The target was an acetolactate synthase from Oceanospirillales, possibly a single domain of the enzyme. The site, approached by an antibody Fv, comprised several strands, an adjacent helix and nearby loops.

Target sequence: MPQFNLHLVARNTPGCLERILNTSRVRGFEIMNFSAKLDRNERYYQIDLAVNSQRSQQSLIMQLAKQYDIRELTPVKMKRMIRSVAI

Starting Fv: VH: EVQLVESGGGLVQPGGSLRLSCAASGFTFSKADMNWVRQAPGKGLEWVGEITSKRKGATTHYAESVKGRFTISRDDSKNSLYLQMNSLKTEDTAVYYCARAEIVLVDLRLIPRGLDPWGQGTTVTVSS VL: DIVMTQTPLSLSVTPGQPASISCKSSQSLVTKNGNTYLNWVLQKPGQSPQRLIYEASKRSSGVPDRFSGSGSGTDFTLKISRVEAEDVGVYYCMQSLSDPTFGQGTKLEIK

The predicted pose of the binder on its target:
């Protein structure tokens, strides 16, 4: 089952963390890891999200980018895939 | 052509109120996060506040210098952004600009790119 | 608040000569994703501000290639390789990592 890693920056609004998790799970992405750290300015969360799914990463990204107060969203490169393709 | 046109500036006494408008065209206003930025005479630029798109909750954030006195709103049916200014002070004297927060989705990355475009500005003078 | 400090505050340049403007931020403007929240904005005489550079080094559409931005972390530079008469105005650096803040501005004049 493919694993996808995302880093998000989201506005600190009521329900923003729950909405990210709920959108991912409802759309068939299993949460493998979720961490959120509030920035010093207390306006933004720095979020690392790891999910497993047979669904495309693009479909999740498109939903997250359009439906929530997400300021920044970037797929995290798979270090194992880049460095250990021969393994 | 993307355009932002401010209006509603004028002369007002301290303690008074004024409502600024910003008319948008050439882009999908309802999806845009919008900002107000001001420039006092002979001074630099100062951010006033923002309002997110309706889809993002139309949430507002303000600079500390205007918090509690200014209210940003939007009317997506009219492609218009508003700034209600109450309890005006002489230090609020400035040219007021509206500006769009540009955000793009490129290569599956959502990337903010700052404020573009800016409107032409409308002048507010707060004086006895 | 993130404090943005520009130097110089005023610059007088002979046409065809280069110009360089420095901007320093009170904290890093680079996020974990590698995005840099530094913009350069030009306000020509009697005009509204216009964005020149985003993400520290990328030119906005229609901006001539004589403008280049560089830097990372807290130190940023705007360079104009050959100043032209149309480049006069006030240049501001701006951060958008949090609530936007601007440098004091650098007034560019032609000698």
């Amino acid at each position: 089952m493919p694993q996808f890693n995302l880093h998000l920056v989201a506005r600190n609004t009521p329900g923003c963390l729950e909405r990210i998790l709920n959108t991912s799970r409802v759309r068939g992405f299993e949460i493998m890891n979720f961490s959120a750290k509030l920035d010093r300015n207390e306006r933004y969360y720095q979020i690392d999200l790891a999910v497993n799914s047979q669904r495309s990463q693009q479909s999740l990204i498109m939903q997250l980018a359009k439906q929530y107060d997400i300021r920044e969203l970037t797929p995290v490169k798979m270090k194992r895939m880049i460095r250990s393709v021969a393994i | 052509e993307v355009q932002l046109v401010e209006s509603g500036g004028g002369l007002v006494q301290p303690g008074g109120s004024l409502r600024l408008s910003c008319a948008a065209s050439g882009f999908t206003f309802s999806k845009a996060d919008m900002n107000w930025v001001r420039q006092a005479p002979g001074k630099g630029l100062e951010w006033v506040g923002e309002i997110t798109s309706k889809r993002k909750g139309a949430t507002t954030h303000y600079a500390e210098s205007v918090k509690g006195r200014f209210t940003i709103s939007r009317d997506d049916s009219k492609n218009s952004l508003y700034l209600q200014m109450n309890s005006l002070k002489t230090e609020d004297t400035a040219v007021y600009y509206c500006a769009r927060a540009e955000i793009v989705l490129v290569d599956l990355r959502l990337i903010p790119r700052g404020l573009d475009p800016w409107g032409q500005g409308t002048t507010v003078t707060v004086s006895s | 608040d993130i404090v943005m400090t520009q130097t110089p505050l005023s610059l007088s340049v002979t046409p065809g000569q280069p110009a360089s403007i420095s901007c320093k931020s009170s904290q890093s403007l680079v996020t974990k994703n590698g995005n840099t929240y530094l913009n350069w904005v030009l306000q020509k005489p009697g005009q509204s501000p216009q964005r020149l550079i985003y993400e520290a080094s990328k030119r906005s559409s229609g901006v001539p290639d004589r403008f280049s931005g560089s830097g990372s972390g807290t130190d940023f530079t705007l360079k104009i390789s050959r100043v032209e008469a149309e480049d006069v105005g006030v240049y501001y650096c701006m951060q958008s990592l949090s609530d936007p803040t601007f440098g004091q501005g650098t007034k560019l004049e032609i000698k």

All structures and outcomes were computed rather than measured, and real binding may differ. Numbering runs sequentially along each chain, not by an antibody scheme. Binder residues are labelled heavy or light, and all others belong to the target.

The design with light T31I was predicted to underperform the parent sequence, here the starting Fv. In CDR-L1, light Thr31 had hydrogen-bonded to target Glu72. Isoleucine keeps the branched shape but has no hydroxyl to offer the carboxylate, a plausible cause of the loss, although the new complex could not be modelled reliably.

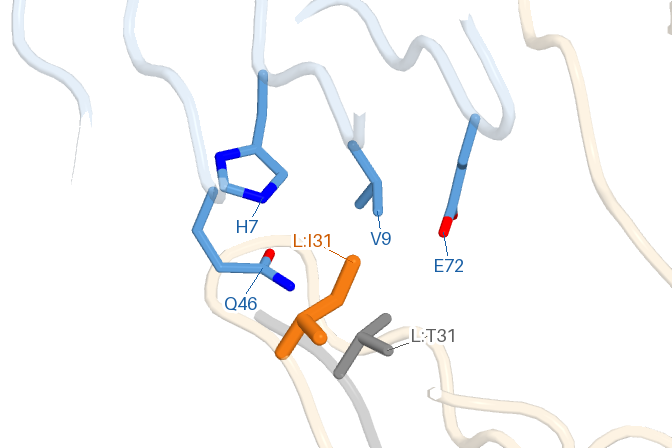
Light T31I near target His7, Val9, Gln46 and Glu72, with the old side chain gray, the new one orange and target residues blue. In every panel, a dashed line is a polar contact in that particular model; some don't hold up in repeat predictions, and the text doesn't count them.

Swapping in heavy L108G was expected to give a much weaker binder. Heavy Leu108, in CDR-H3, had rested against Gln58 and Ile61 of the target helix. No dependable pose emerged with glycine, which probably both removed the hydrophobic packing and loosened the loop.

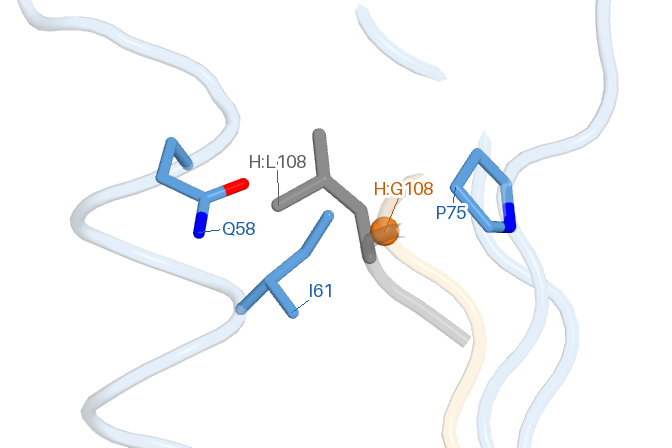
Heavy L108G with target Gln58, Ile61 and Pro75.

Given heavy D33E, the Fv was predicted to bind about as well as before, and the swap was not kept. Heavy Asp33 in CDR-H1 had only grazed target Arg11, whereas the longer glutamate formed a salt bridge with it. Light Ser98 also gained a hydrogen bond to target Asn41. The contacts did not explain why these additions brought no benefit.

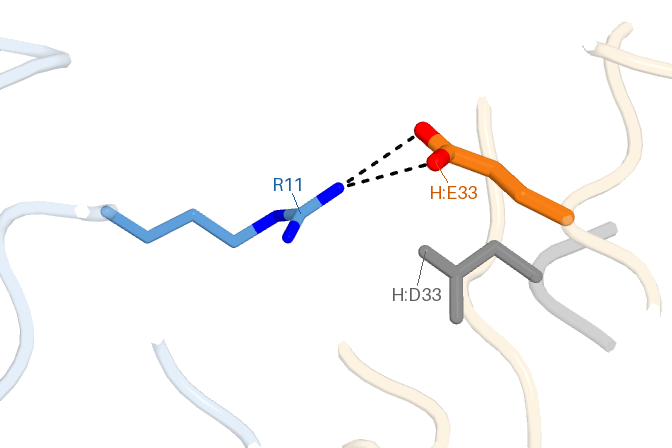
Heavy D33E beside target Arg11.

The design with heavy P112S fell below the parent sequence in predicted binding. Heavy Pro112 in CDR-H3 had lain against target Arg71 and Glu72. The serine design could not be placed with certainty, but the proline ring may have supplied both a packing surface and a restraint on the loop.

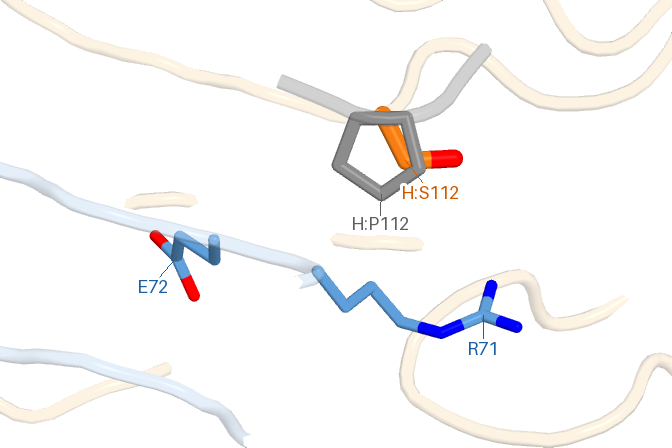
Heavy P112S with target Arg71 and Glu72.

Swapping in heavy E50D left modelled binding roughly unchanged, and the parent sequence was retained. The salt bridge from heavy Glu50 in CDR-H2 to target Arg11 dwindled to a marginal contact with the shorter aspartate. A nearby negative charge may have been sufficient without close pairing.

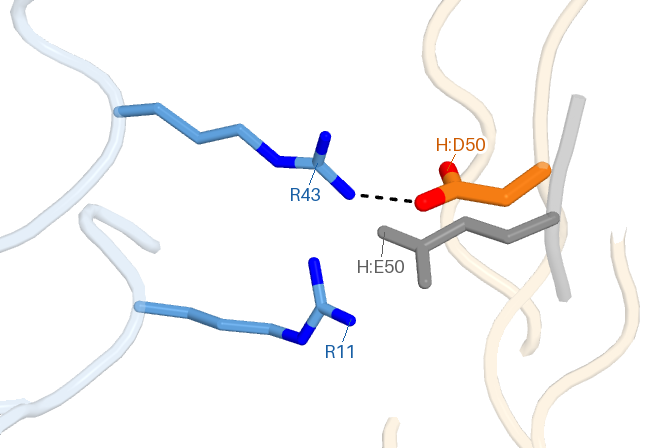
Heavy E50D with target Arg11 and Arg43.

With light N35D, the Fv was expected to bind far worse. Light Asn35 in CDR-L1 had packed against target Glu72 and hydrogen-bonded to it. No trustworthy pose was obtained after the swap. Aspartate presumably replaced a hydrogen-bond donor with a charge that repelled the glutamate.

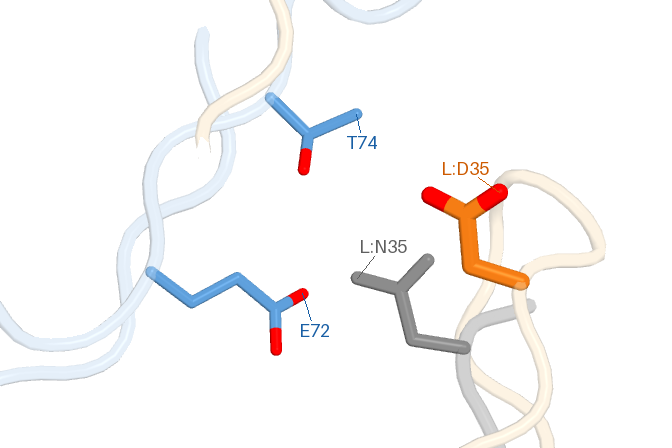
Light N35D with target Glu72 and Thr74.

The design with heavy L110I was predicted to outbind the parent sequence and was carried forward. Heavy Leu110 in CDR-H3 had nestled among target Ala65, Ile70 and Leu73, with a backbone-to-backbone hydrogen bond to Leu73. Isoleucine preserved these contacts and added packing against target Glu72, while heavy Arg55 met target Gln67. Branching closer to the backbone may have suited both this surface and the strand-like pairing.

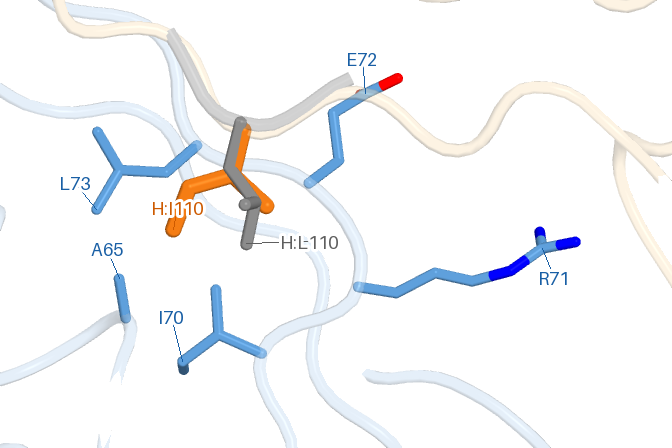
Heavy L110I among target Ala65, Ile70, Glu72 and Leu73.

Swapping light S98Q into this new parent sequence gave a weaker predicted binder. Light Ser98 in CDR-L3 had lightly brushed target Asn41, Tyr44 and Arg71. Glutamine brushed only Asn41, and the contact between heavy Arg55 and target Gln67 disappeared. In this model the longer amide apparently found no partner to repay its bulk.

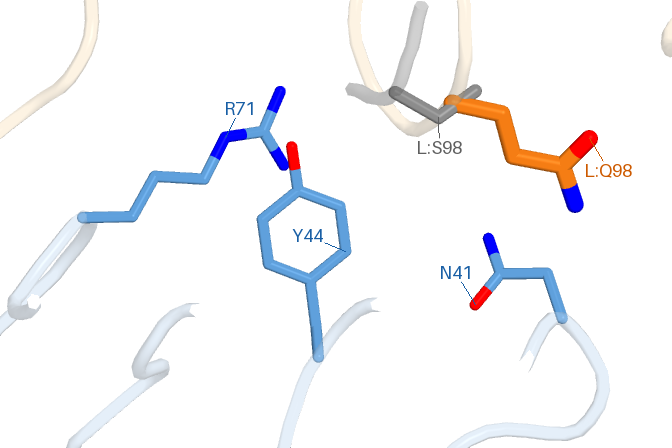
Light S98Q with target Asn41, Tyr44 and Arg71.

Given heavy I110F, the Fv was predicted to bind much worse. Heavy Ile110 had fitted between the target helix and strand while pairing with the backbone of Leu73. The phenylalanine design had no reliable placement. Since leucine and isoleucine were both accommodated, the aromatic ring was probably too large for the space.

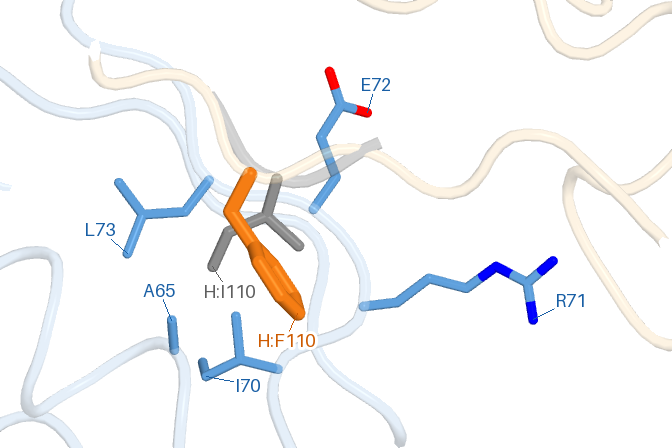
Heavy I110F among target Ala65, Ile70, Glu72 and Leu73.

The design with light T31S surpassed the parent sequence in modelled binding, and the swap was kept alongside heavy L110I. Serine hydrogen-bonded to target Glu72 just as threonine had, so the contacts alone did not account for the gain. Together with the isoleucine result, it suggested that the hydroxyl was useful here and the branching methyl was not.

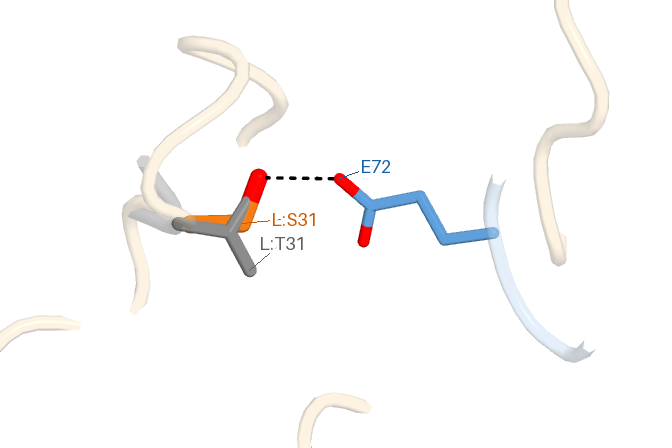
Light T31S beside target Glu72.

Swapping in light S98Q, now on the heavy L110I + light T31S background, was expected to give a stronger binder, and this design became the parent sequence. Light Ser98 had scarcely reached target Arg71. Glutamine hydrogen-bonded to target Asp39 and Asn41, lay against Tyr44 and made a backbone hydrogen bond with Arg71. Its amide, able both to donate and to accept, seemed well matched to this polar loop.

The Fv also shifted. Heavy Thr59 met target Tyr68, heavy His61 moved from target Arg43 to Arg11, and light Asp1 formed a salt bridge with target Arg43. Heavy Thr52 left target Arg11, and heavy Lys56 left target Asp69. Only light T31S separated this design from the earlier glutamine design, so that serine may have permitted a pose in which the amide reached its partners.

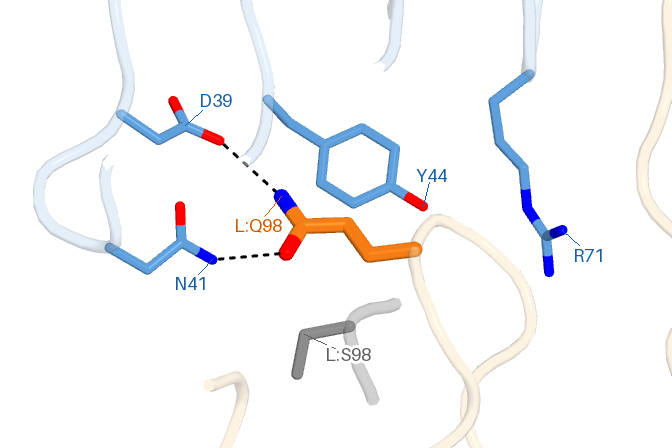
Light S98Q with target Asp39, Asn41, Tyr44 and Arg71.

With heavy L105F, the Fv was computed to bind far worse. Heavy Leu105 in CDR-H3 had touched Met62 on the target helix. Phenylalanine reached target Ile61 as well, but the pose moved and heavy Leu108 lost its own contact with Ile61. Heavy Thr59 left target Tyr68, heavy Glu50 replaced light Asp1 in pairing with target Arg43, and heavy Thr52 and heavy Lys56 regained their earlier contacts. The ring seemed to win its extra packing by displacing its neighbours.

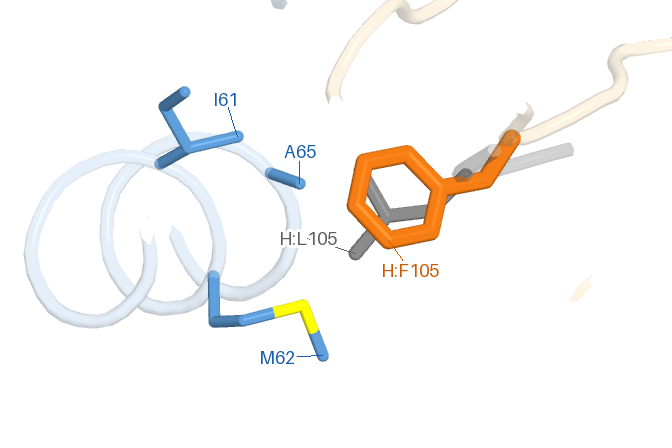
Heavy L105F with target Ile61, Met62 and Ala65.

The design with light S31R was predicted to underperform the parent sequence. In the parent's shifted pose, light Ser31 only skirted target Glu72 and Thr74. Arginine packed against Glu72, formed a salt bridge with it and hydrogen-bonded to target Gln46. However, light Lys32 lost its salt bridge to target Asp48, light Leu97 its backbone hydrogen bond to target Arg71, and heavy Arg109 its packing against target Thr74. A complementary charge apparently could not offset the disturbance caused by a long side chain.

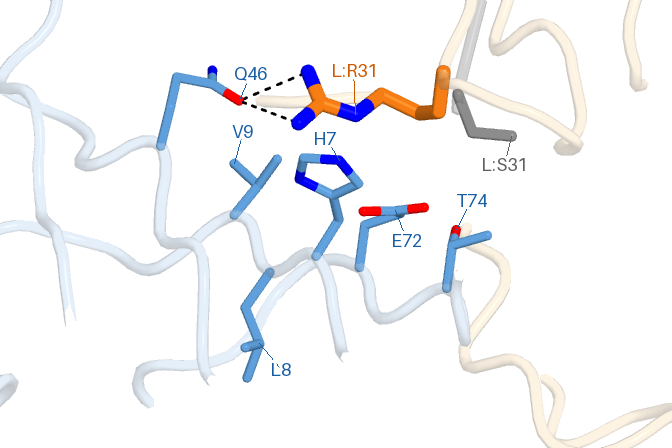
Light S31R with target His7, Gln46, Glu72 and Thr74.

Swapping in light Q98R weakened predicted binding. Arginine stayed against target Tyr44 and formed a salt bridge with Asp39, but gave up the glutamine's hydrogen bonds to target Asn41 and Arg71. Light Leu97 again lost its bond to target Arg71, and heavy Arg109 its contact with target Thr74. The neutral amide's network appeared to be worth more than the ion pair.

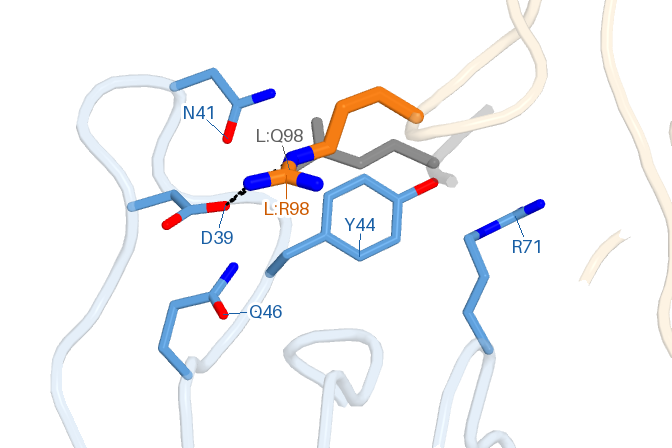
Light Q98R with target Asp39, Asn41, Tyr44 and Arg71.

Given heavy E50T, the Fv was expected to bind much worse. Heavy Glu50 by then made only glancing contact with target Arg11 and Arg71, and threonine made no persistent contact at all. Light Leu97 came away from target Val9, although light Ser31 gained a hydrogen bond to target Glu72, and light Asn33 to Glu72 and Thr74. Because aspartate had been tolerated in the starting Fv, the likeliest cause was the loss of negative charge near the target arginines.

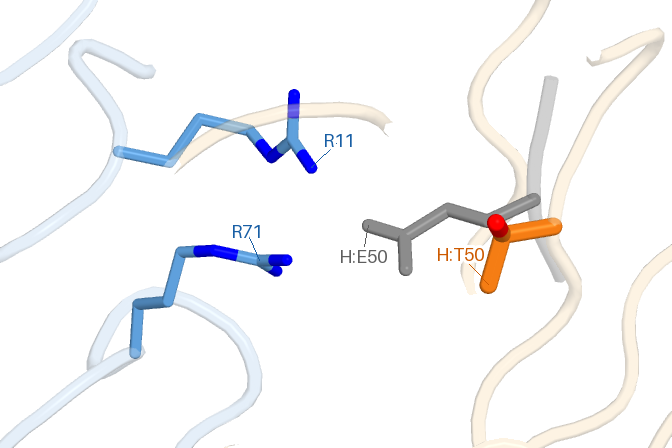
Heavy E50T with target Arg11 and Arg71.

The design with heavy P112S, made this time from the current parent sequence, fell far short of it in modelled binding. Proline had leaned on target Glu72, whereas serine held no stable contact. Heavy Ile110 also lost Glu72, light Ser96 lost its backbone hydrogen bond to target Arg71, and light Leu97 left target Val9. New contacts from heavy Lys56, heavy Leu108 and light Ser31, to target Lys66, Pro75 and Glu72 respectively, did not compensate. Such widespread changes supported a role for the proline in shaping CDR-H3.

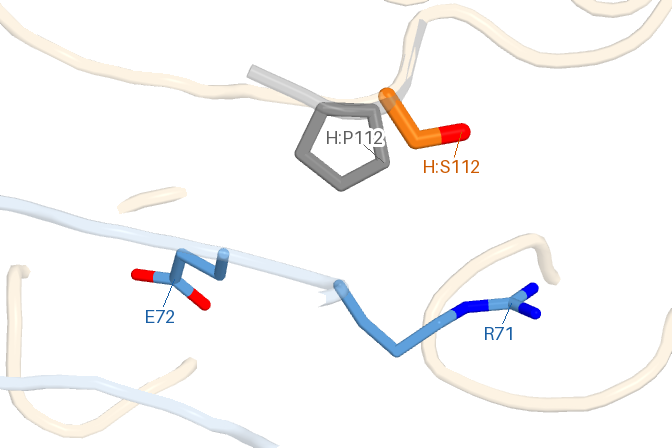
Heavy P112S beside target Arg71 and Glu72.

Swapping in heavy T59N was predicted to leave an about equally good binder, and the swap was not adopted. Asparagine at this CDR-H2 position sat against target Tyr68 as threonine had, suggesting that either small polar residue could serve. Light Asp99 lost its salt bridge to target Arg43 at no evident net cost.

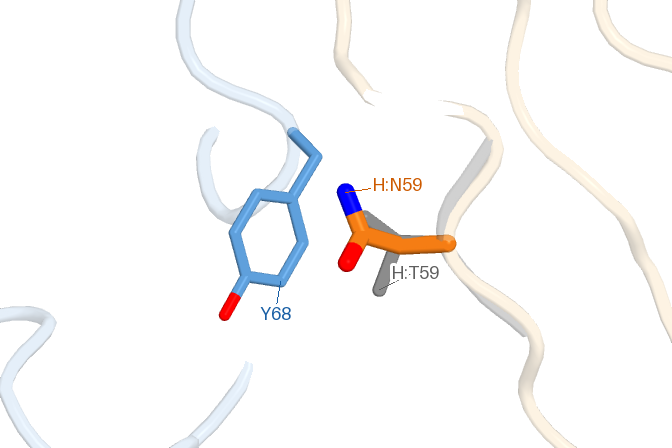
Heavy T59N beside target Tyr68.

The best design overall was heavy L110I + light T31S + light S98Q. It had a confidently modelled interface and was predicted to bind far better than the starting Fv.

Final Fv: VH: EVQLVESGGGLVQPGGSLRLSCAASGFTFSKADMNWVRQAPGKGLEWVGEITSKRKGATTHYAESVKGRFTISRDDSKNSLYLQMNSLKTEDTAVYYCARAEIVLVDLRIIPRGLDPWGQGTTVTVSS VL: DIVMTQTPLSLSVTPGQPASISCKSSQSLVSKNGNTYLNWVLQKPGQSPQRLIYEASKRSSGVPDRFSGSGSGTDFTLKISRVEAEDVGVYYCMQSLQDPTFGQGTKLEIK

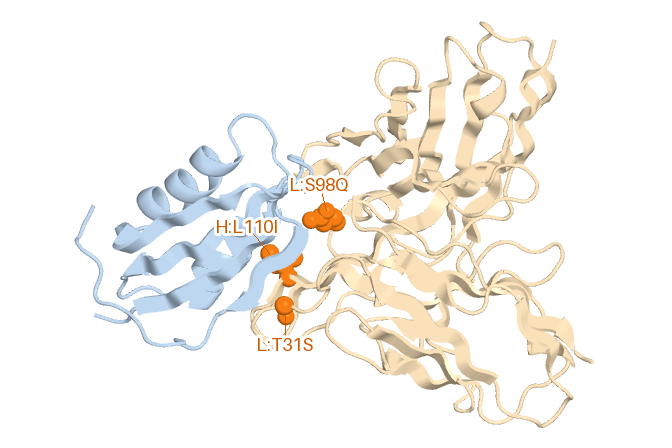
The whole final complex, with the target pale blue, the binder pale orange and the side chains of heavy L110I + light T31S + light S98Q as orange spheres.

Taken together, the predictions favored a CDR-H3 that laid medium-sized aliphatic side chains along the target helix and neighbouring strand: heavy Leu105 on Met62, heavy Leu108 on Gln58 and Ile61, and heavy Ile110 against Ala65 and Leu73, its backbone paired with the latter. They also favored proline at heavy 112. Around target Glu72 they preferred neutral hydrogen-bond donors, with serine at light 31 and asparagine at light 35; light Tyr37 bonded to the same glutamate but was never varied. The basic patch of target Arg11, Arg43 and Arg71 called for an acid at heavy 50, and was also met by light Asp1, light Asp99 and backbone hydrogen bonds from CDR-L3. Glutamine at light 98 suited target Asp39, Asn41 and Tyr44, but only once light Ser31 was present.

The predictions disfavored phenylalanine at heavy 105 or 110, glycine at heavy 108, serine at heavy 112, an acid at light 35, bulky residues at light 31, arginine at light 98 and neutral threonine at heavy 50. An added salt bridge was not enough to improve modelled binding, and the designs that gained one while disturbing neighbouring contacts fared worse.